# Reading a nanobody interface, one candidate at a time

The starting design is a 112-residue nanobody modelled against a secretion system C-terminal sorting domain-containing protein from Brumimicrobium oceani, possibly a single domain of it.

Target sequence: MNEDLQIKLIPNPNSGNFIFEINQANPKGSLYVYGVDGKLYYEQFVNQTQTRLDISLRNDLYLAVYKTHTEMQTTKLIIN

Starting nanobody: EVQLVESGGGLVQAGGSLRLSCVASGITISRAMHAWYRQPPGNERDWVATILEDDIVYADSVKGRFTVSRDNAKNTLYLQMNSLEPEDTATYYCWDFIYQIWGQGTLVTVSS

Backbone model:
Amino acid sequence: MNEDLQIKLIPNPNSGNFIFEINQANPKGSLYVYGVDGKLYYEQFVNQTQTRLDISLRNDLYLAVYKTHTEMQTTKLIIN
Amino acid sequence: EVQLVESGGGLVQAGGSLRLSCVASGITISRAMHAWYRQPPGNERDWVATILEDDIVYADSVKGRFTVSRDNAKNTLYLQMNSLEPEDTATYYCWDFIYQIWGQGTLVTVSS
Repeated sequence: MNEDLQIKLIPNPNSGNFIFEINQANPKGSLYVYGVDGKLYYEQFVNQTQTRLDISLRNDLYLAVYKTHTEMQTTKLIIN
Repeated sequence: EVQLVESGGGLVQAGGSLRLSCVASGITISRAMHAWYRQPPGNERDWVATILEDDIVYADSVKGRFTVSRDNAKNTLYLQMNSLEPEDTATYYCWDFIYQIWGQGTLVTVSS
């Protein structure tokens, strides 16, 4: 049942201002934002089910990665 | 065990074509987030292209000449390289964003 972890970016696409949502109680992990070039552009510890973010990045496609000790989930982040 | 194995490199004349393969084991490539990189002799590793689900993004230096595709049945990512130039000479690497692993690389040499 580890596949029940779900993450959402609300809204997506967005301007860099969005809510990162985790569907599990008491999350303890880190959010990473990678460019398509593999470069890390943003990193933050996350311990809330909803975290408001305001990331200053150019309009592009990014990969958002949420990692814990035991789980990982990814989603596209579209900034336009 | 998670592995990526590149193949298909070799010697080719300028203007020629090659297709590289990246075979994955221990992971499923159909939903994975992968990139091709290359390292020219004596230089740093450069990004070439990324496939993210159905979105494919290319470095400017290869747009229109290189194409990424995926064969889910063979768990394989491809890089089709056309109109090759001597500056495309490099060791080409496949990279997995999720497991953060590289393959061993495959050498491409483009002669004039």

Residues are numbered sequentially along each chain, without an antibody numbering scheme. All structures and verdicts here are computed, and none reflects a measured affinity.

The binder's framework residues Y37 and W47, along with T50 in CDR2, hydrogen-bond to the backbone of a target loop at V36 and D37. Elsewhere in CDR2, L52 and D55 meet target L61 and K76. CDR1 and CDR3 reach across neighbouring strands, touching target Y34, L63, M72 and T74. Each candidate is compared with the baseline, the best design so far, and its substitutions are always in the binder.

## 1. T50L and L52A

T50 hydrogen-bonds to the backbone of target V36, and L52 rests against target L61 and K76. What happens when the first grows and the second shrinks?

Prediction: The candidate ranks worse and is set aside. The model cannot place it reliably, so there are no new contacts to read. Losing a hydroxyl at 50 or nonpolar bulk at 52 could be responsible.

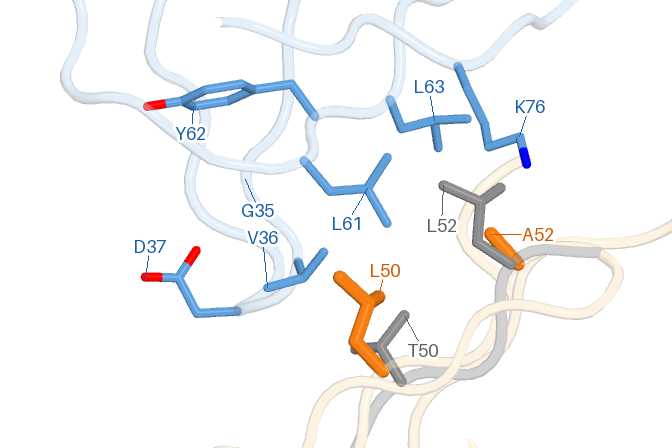
L52A and T50L are laid onto the earlier pose near target V36, L61 and K76, with old side chains gray, new ones orange and target residues blue. These views use one predicted model apiece and draw its polar contacts as dashes; the text counts only contacts that most of the models share.

## 2. T50N, L52Q and I98L

Amides replace the same CDR2 residues, while I98, which touches target M72, becomes its isomer. How does this combination fare?

Prediction: Binding is less likely, by the model, and the starting design stays. Again the pose is uncertain. Glutamine may suit the nonpolar surface around target L61 poorly, but the substitutions cannot be separated.

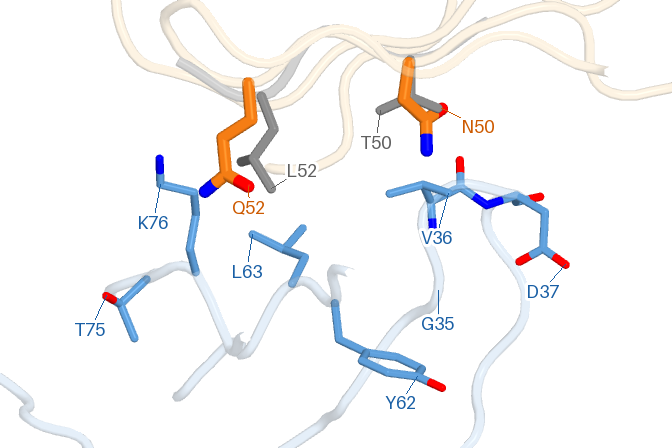
L52Q and T50N are overlaid on the earlier pose beside target V36, L63 and K76.

## 3. R31F, A32G and F97N

R31 and A32 have no steady hold on the target, while F97 lies against target G38 and L63. What follows from adding a ring in CDR1 and removing one from CDR3?

Prediction: Predicted affinity rises, and this becomes the baseline. F31 reaches target M72, N97 meets target Y34 and L63, and G32 makes no steady contact. Binder M33 and W95 also gain contact with target V36 and G38, respectively. Covering a methionine with a ring plausibly helps, though the credit belongs to the set.

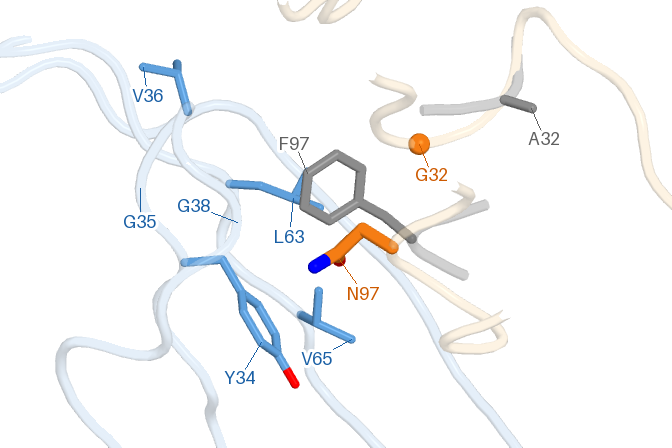
F97N and A32G appear with target Y34, G38 and L63.

## 4. D55E and I98P

D55 touches target L61 and forms a salt bridge with target K76, and I98 contacts target M72. What do a longer acid and a proline bring?

Prediction: Predicted binding is improved, so both are carried forward. E55 keeps the aspartate's contacts, and P98 spreads over target V65, M72 and T74. Binder F31 adds target Q73, while binder E53 hydrogen-bonds to the backbone of target K76 and binder D54 pairs with its charge. Proline may steady CDR3, and the acids appear to fit the lysine better.

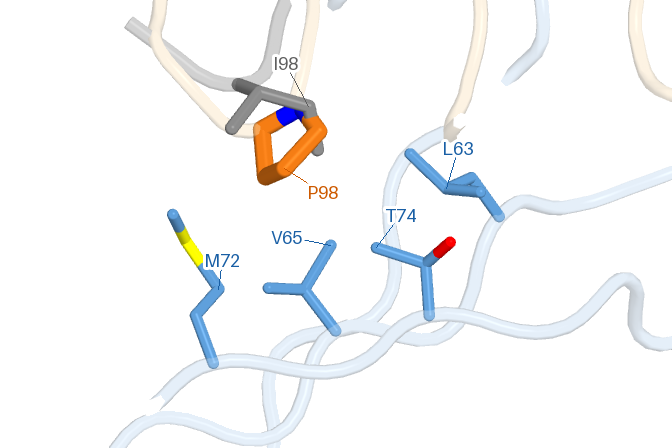
I98P is shown against target V65, M72 and T74.

## 5. G32E

G32 only grazes target L63 and T74. What does a charged side chain do here?

Prediction: Predicted affinity falls sharply, and glycine stays. E32 finds no steady partner. Binder F31 loses target Q73 and T74, and binder E53 loses its backbone hydrogen bond. There is probably too little room for glutamate, so its neighbours are displaced.

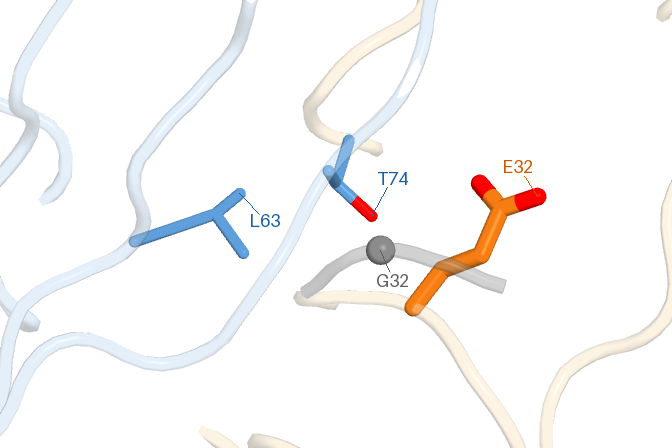
G32E is drawn next to target L63 and T74.

## 6. V57T and Y99V

V57 leans on target V36, and Y99 on target M72. How do a more polar residue and a smaller one compare?

Prediction: The pair is expected to hurt badly and is dropped. Both new side chains merely brush their partners, although binder M33 picks up target G35. Weaker nonpolar packing at either site is a likely cause.

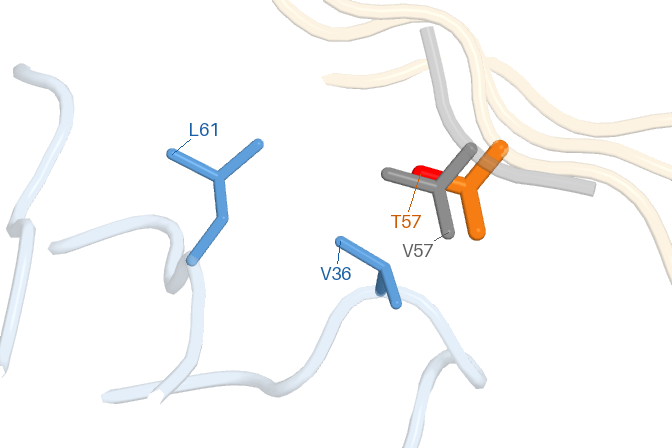
V57T appears beside target V36 and L61.

## 7. N97F and Y99K

N97 touches target Y34 and L63, and Y99 touches target M72. What if 97 regains its original ring while 99 takes a positive charge?

Prediction: This ranks far worse, leaving the baseline intact. F97 trades target Y34 for G38, and K99 has no steady contact. Binder F31 slips off target Q73 and T74, and the hydrogen bond from binder E53 disappears. The ring may shift the pose, or lysine may be a poor cover for methionine.

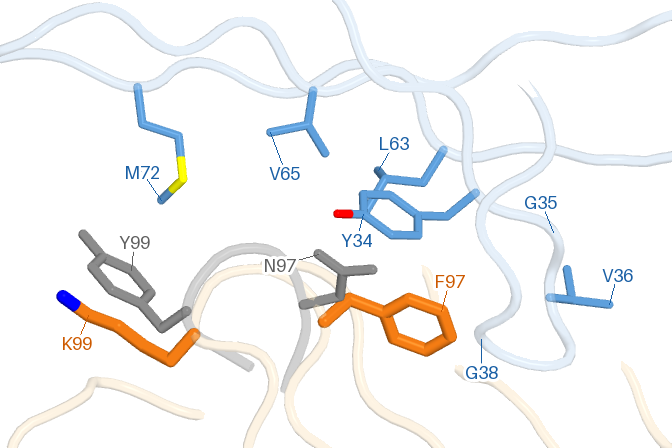
N97F and Y99K are shown among target Y34, G38, L63 and M72.

## 8. L52I

L52 now sits against target L61, L63 and K76. Does moving a methyl branch matter?

Prediction: The candidate is more likely to bind, by the model, and takes over as baseline. I52 touches the same residues. The backbone of binder G32 gains a hydrogen bond to target T74, while binder M33 lets go of target V36. Isoleucine's shape may seat the binder so that this bond can form.

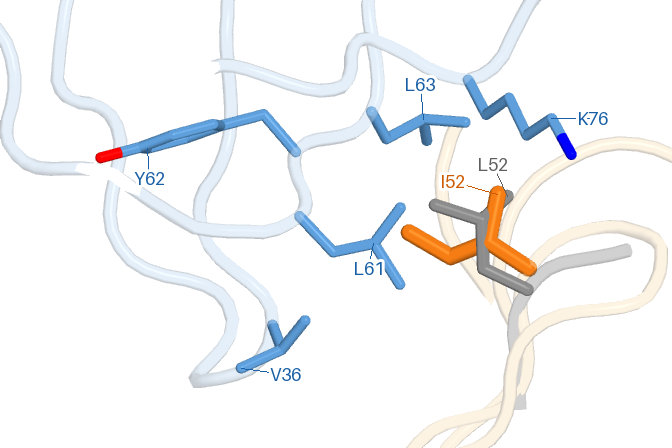
L52I is drawn with target L61, L63 and K76.

## 9. F31L and T50M

F31 covers target M72, Q73 and T74, and T50 bonds to the backbone of target V36. What happens with flexible nonpolar side chains at both?

Prediction: Predicted binding is greatly reduced, and neither is kept. L31 makes no steady contact. M50 touches target V36 and D37 without the hydrogen bond, and binder W47 loses its own bond to target V36. Packing alone may not make up for these polar links, and the missing ring probably adds to the cost.

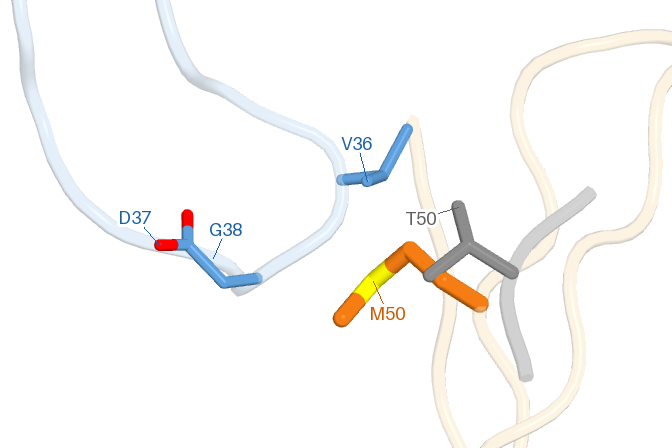
T50M is shown at target V36, D37 and G38.

## 10. N97Y and Y99F

N97 lies by target Y34 and L63, and Y99 by target M72. What comes of placing tyrosine at 97 and removing the hydroxyl at 99?

Prediction: The candidate ranks far below the baseline, which stands. Y97 keeps target Y34 and hydrogen-bonds to the backbone of target G38, but leaves L63. F99 still meets target M72. Elsewhere, binder G32 loses its hydrogen bond, and binder W95 and P98 lose target G38 and V65. Bulk at 97 may buy a local bond at its neighbours' expense.

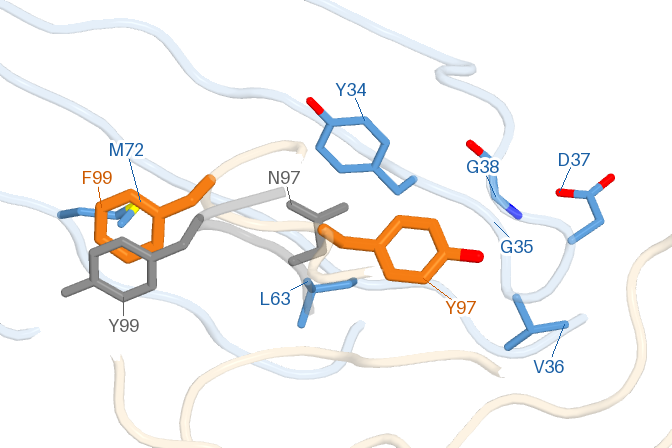
N97Y and Y99F appear with target Y34, G38, L63 and M72.

## 11. F31S

F31 spans target M72, Q73 and T74. How does a small polar residue do in its place?

Prediction: Predicted affinity falls, so phenylalanine remains. S31 only skims target T74, though binder I52 gains target Y62. With nothing else substituted, this suggests that the ring's broad contact is useful in itself.

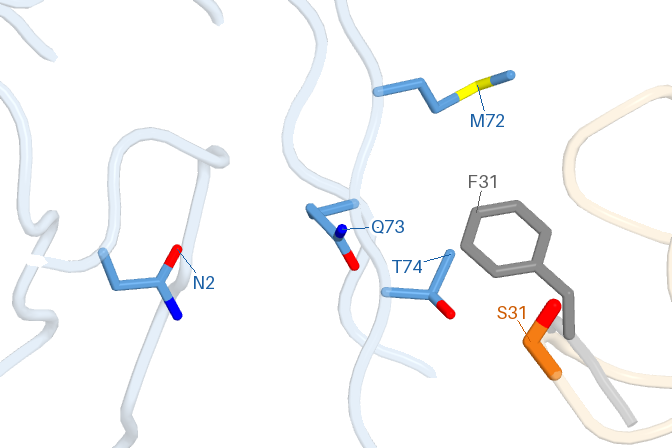
F31S is drawn near target M72, Q73 and T74.

## 12. M33V and I52F

M33 and I52 both touch target L63, and I52 also meets target L61 and K76. What if one shortens as the other enlarges?

Prediction: Binding is much less likely, by the model, and the candidate is discarded. No dependable pose emerges. Valine may fall short or the ring may crowd the site, but there are no contacts to check.

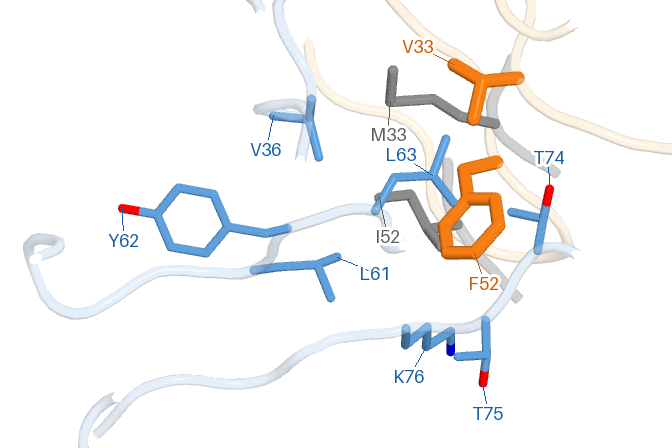
I52F and M33V are shown around target L61, L63 and K76.

## 13. F31W, E53M and V57L

F31 covers target M72 through T74, E53 bonds to the backbone of target K76, and V57 touches target V36. What does more nonpolar bulk achieve?

Prediction: The set is expected to hurt substantially, so the baseline holds. W31 keeps its coverage and adds a hydrogen bond to target Q73, and L57 still touches target V36. M53 contacts target K76 without a hydrogen bond, and binder G32 loses its bond too. Those losses, and the removal of an acid beside lysine, may outweigh the gain.

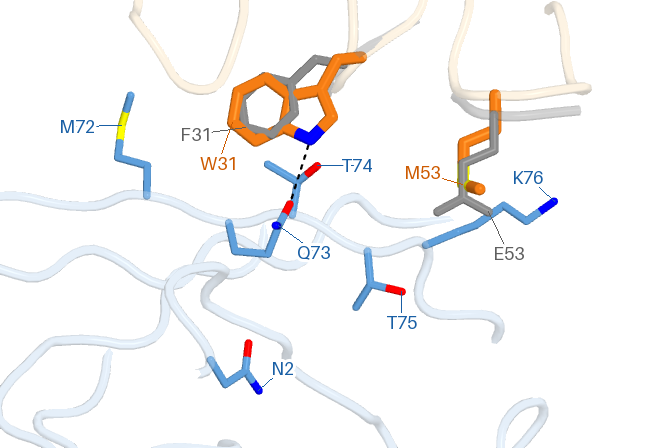
F31W and E53M appear along target M72, Q73, T74 and K76.

## 14. F31V and I52V

F31 lies over target M72 through T74, and I52 against target L61, L63 and K76. How does valine serve at both?

Prediction: It ranks worse and is not adopted. V31 hardly reaches target T74, and V52 loses target L63. Binder M33 gains target G35 and V36, while binder V57 loses V36. Valine seems too short at both positions.

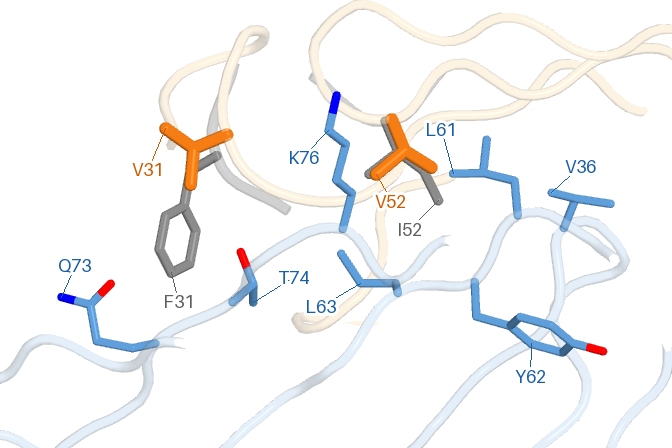
I52V and F31V are drawn with target L61, L63, T74 and K76.

## 15. T50V, D54G and E55D

T50 bonds to the backbone of target V36. D54 and E55 form salt bridges with target K76, and E55 also touches target L61. What follows from removing a hydroxyl and one acid, and shortening the other?

Prediction: Predicted affinity drops steeply, and all are rejected. V50 touches target V36 without bonding, G54 has no steady contact, and D55 keeps its salt bridge but leaves target L61. Binder E53 gains target T75, but binder G32 and W47 lose their hydrogen bonds. Valine nearly matches threonine in shape, so the hydroxyl may matter, although the altered acids could equally be responsible.

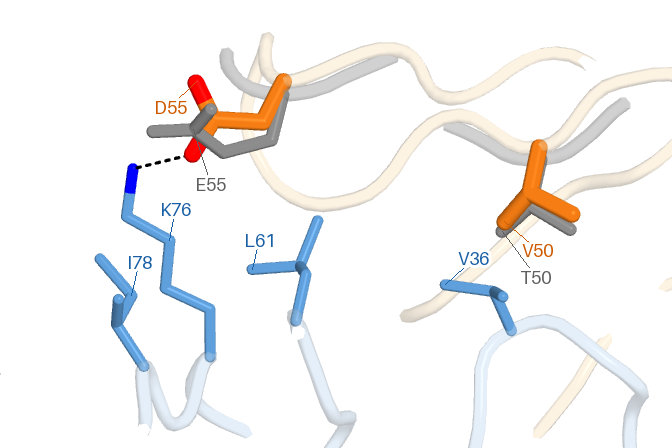
E55D and T50V are shown near target V36, L61 and K76.

## 16. M33L and I52Y

M33 contacts target L63, and I52 contacts target L61, L63 and K76. Do leucine and tyrosine suit this patch?

Prediction: This ranks far worse, and the baseline is retained. The model finds no trustworthy placement. A ring at 52 may be too large, but as in candidate 12, position 33 changes with it.

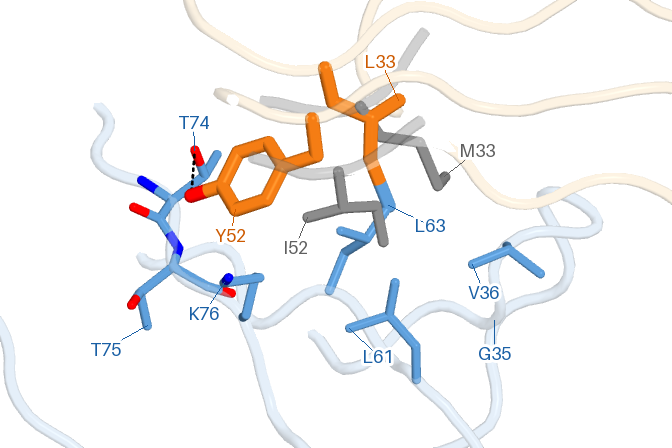
I52Y and M33L appear around target L61, L63 and K76.

## 17. I52M, E53V and N97D

I52 meets target L61, L63 and K76, E53 bonds to the backbone of target K76, and N97 touches target Y34 and L63. What happens when 52 straightens and a negative charge moves from CDR2 to CDR3?

Prediction: Predicted binding is strongly reduced, so nothing carries forward. The pose is too uncertain to reveal a cause. Valine cannot make a side-chain hydrogen bond, and aspartate may be costly beside target L63.

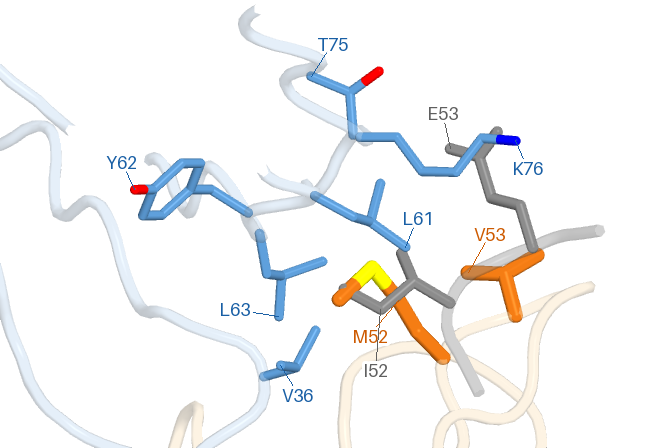
I52M and E53V are drawn beside target L61, L63 and K76.

## 18. I52L and D54Y

I52 contacts target L61, L63 and K76, and D54 pairs with that lysine. What results from restoring leucine and exchanging the acid for a ring?

Prediction: The candidate is far less likely to bind, by the model, and the baseline stays. L52 keeps the same partners, but Y54 finds none. Binder E53 gains a salt bridge to target K76, and binder M33 gains target G35 and V36. Binder G32 loses the hydrogen bond that arrived with isoleucine, and losing D54 probably compounds the reversal.

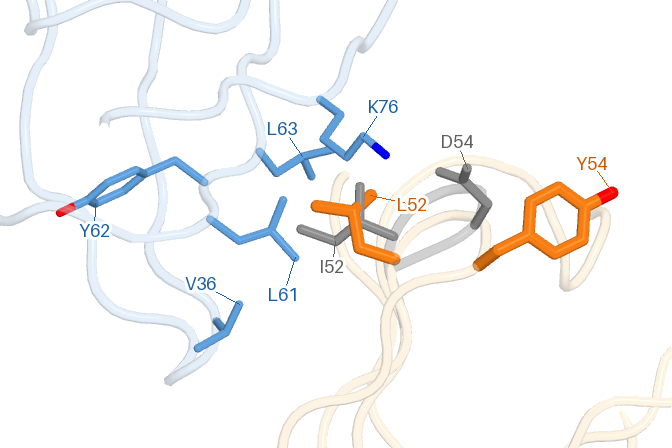
I52L and D54Y are shown with target L61, L63 and K76.

## The resulting design

Candidate 8 is the best overall, carrying R31F, A32G, L52I, D55E, F97N and I98P. It ranks far better than the start, and its interface is predicted with confidence.

Final sequence: EVQLVESGGGLVQAGGSLRLSCVASGITISFGMHAWYRQPPGNERDWVATIIEDEIVYADSVKGRFTVSRDNAKNTLYLQMNSLEPEDTATYYCWDNPYQIWGQGTLVTVSS

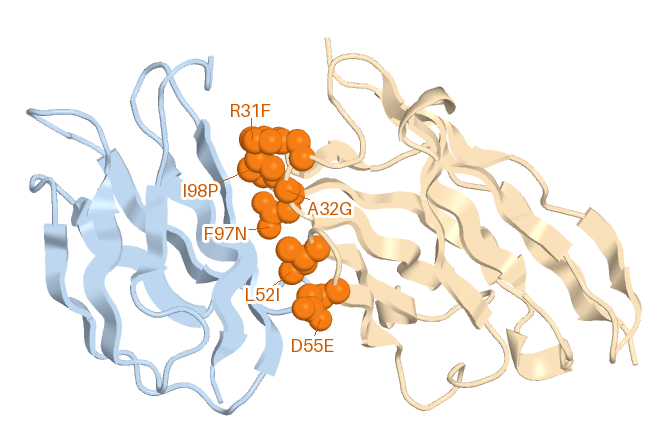
The whole complex shows the target in pale blue and the binder in pale orange, with side chains that differ from the start as orange spheres.

## What this target wants

At the target's V36 and D37 loop, the predictions favor backbone hydrogen bonds from binder Y37, W47 and T50, with nonpolar V57 alongside. Over target L61 and L63 they favor isoleucine at binder position 52, with M33 nearby. Around target K76 they favor the binder's acidic run of E53, D54 and E55.

Along target M72 through T74, the model prefers phenylalanine at binder 31 and glycine at 32, whose backbone bonds to target T74. Binder P98 and Y99 complete the cover of target M72, while compact N97 and hydrogen-bonding Q100 face target Y34.

The predictions argue against a small residue at 31, glutamate at 32, rings at 52 or 97, and removing the hydroxyl at 50 or the CDR2 acids. Only G32E, L52I and F31S are tested alone, so the other preferences are inferred from combinations or contacts.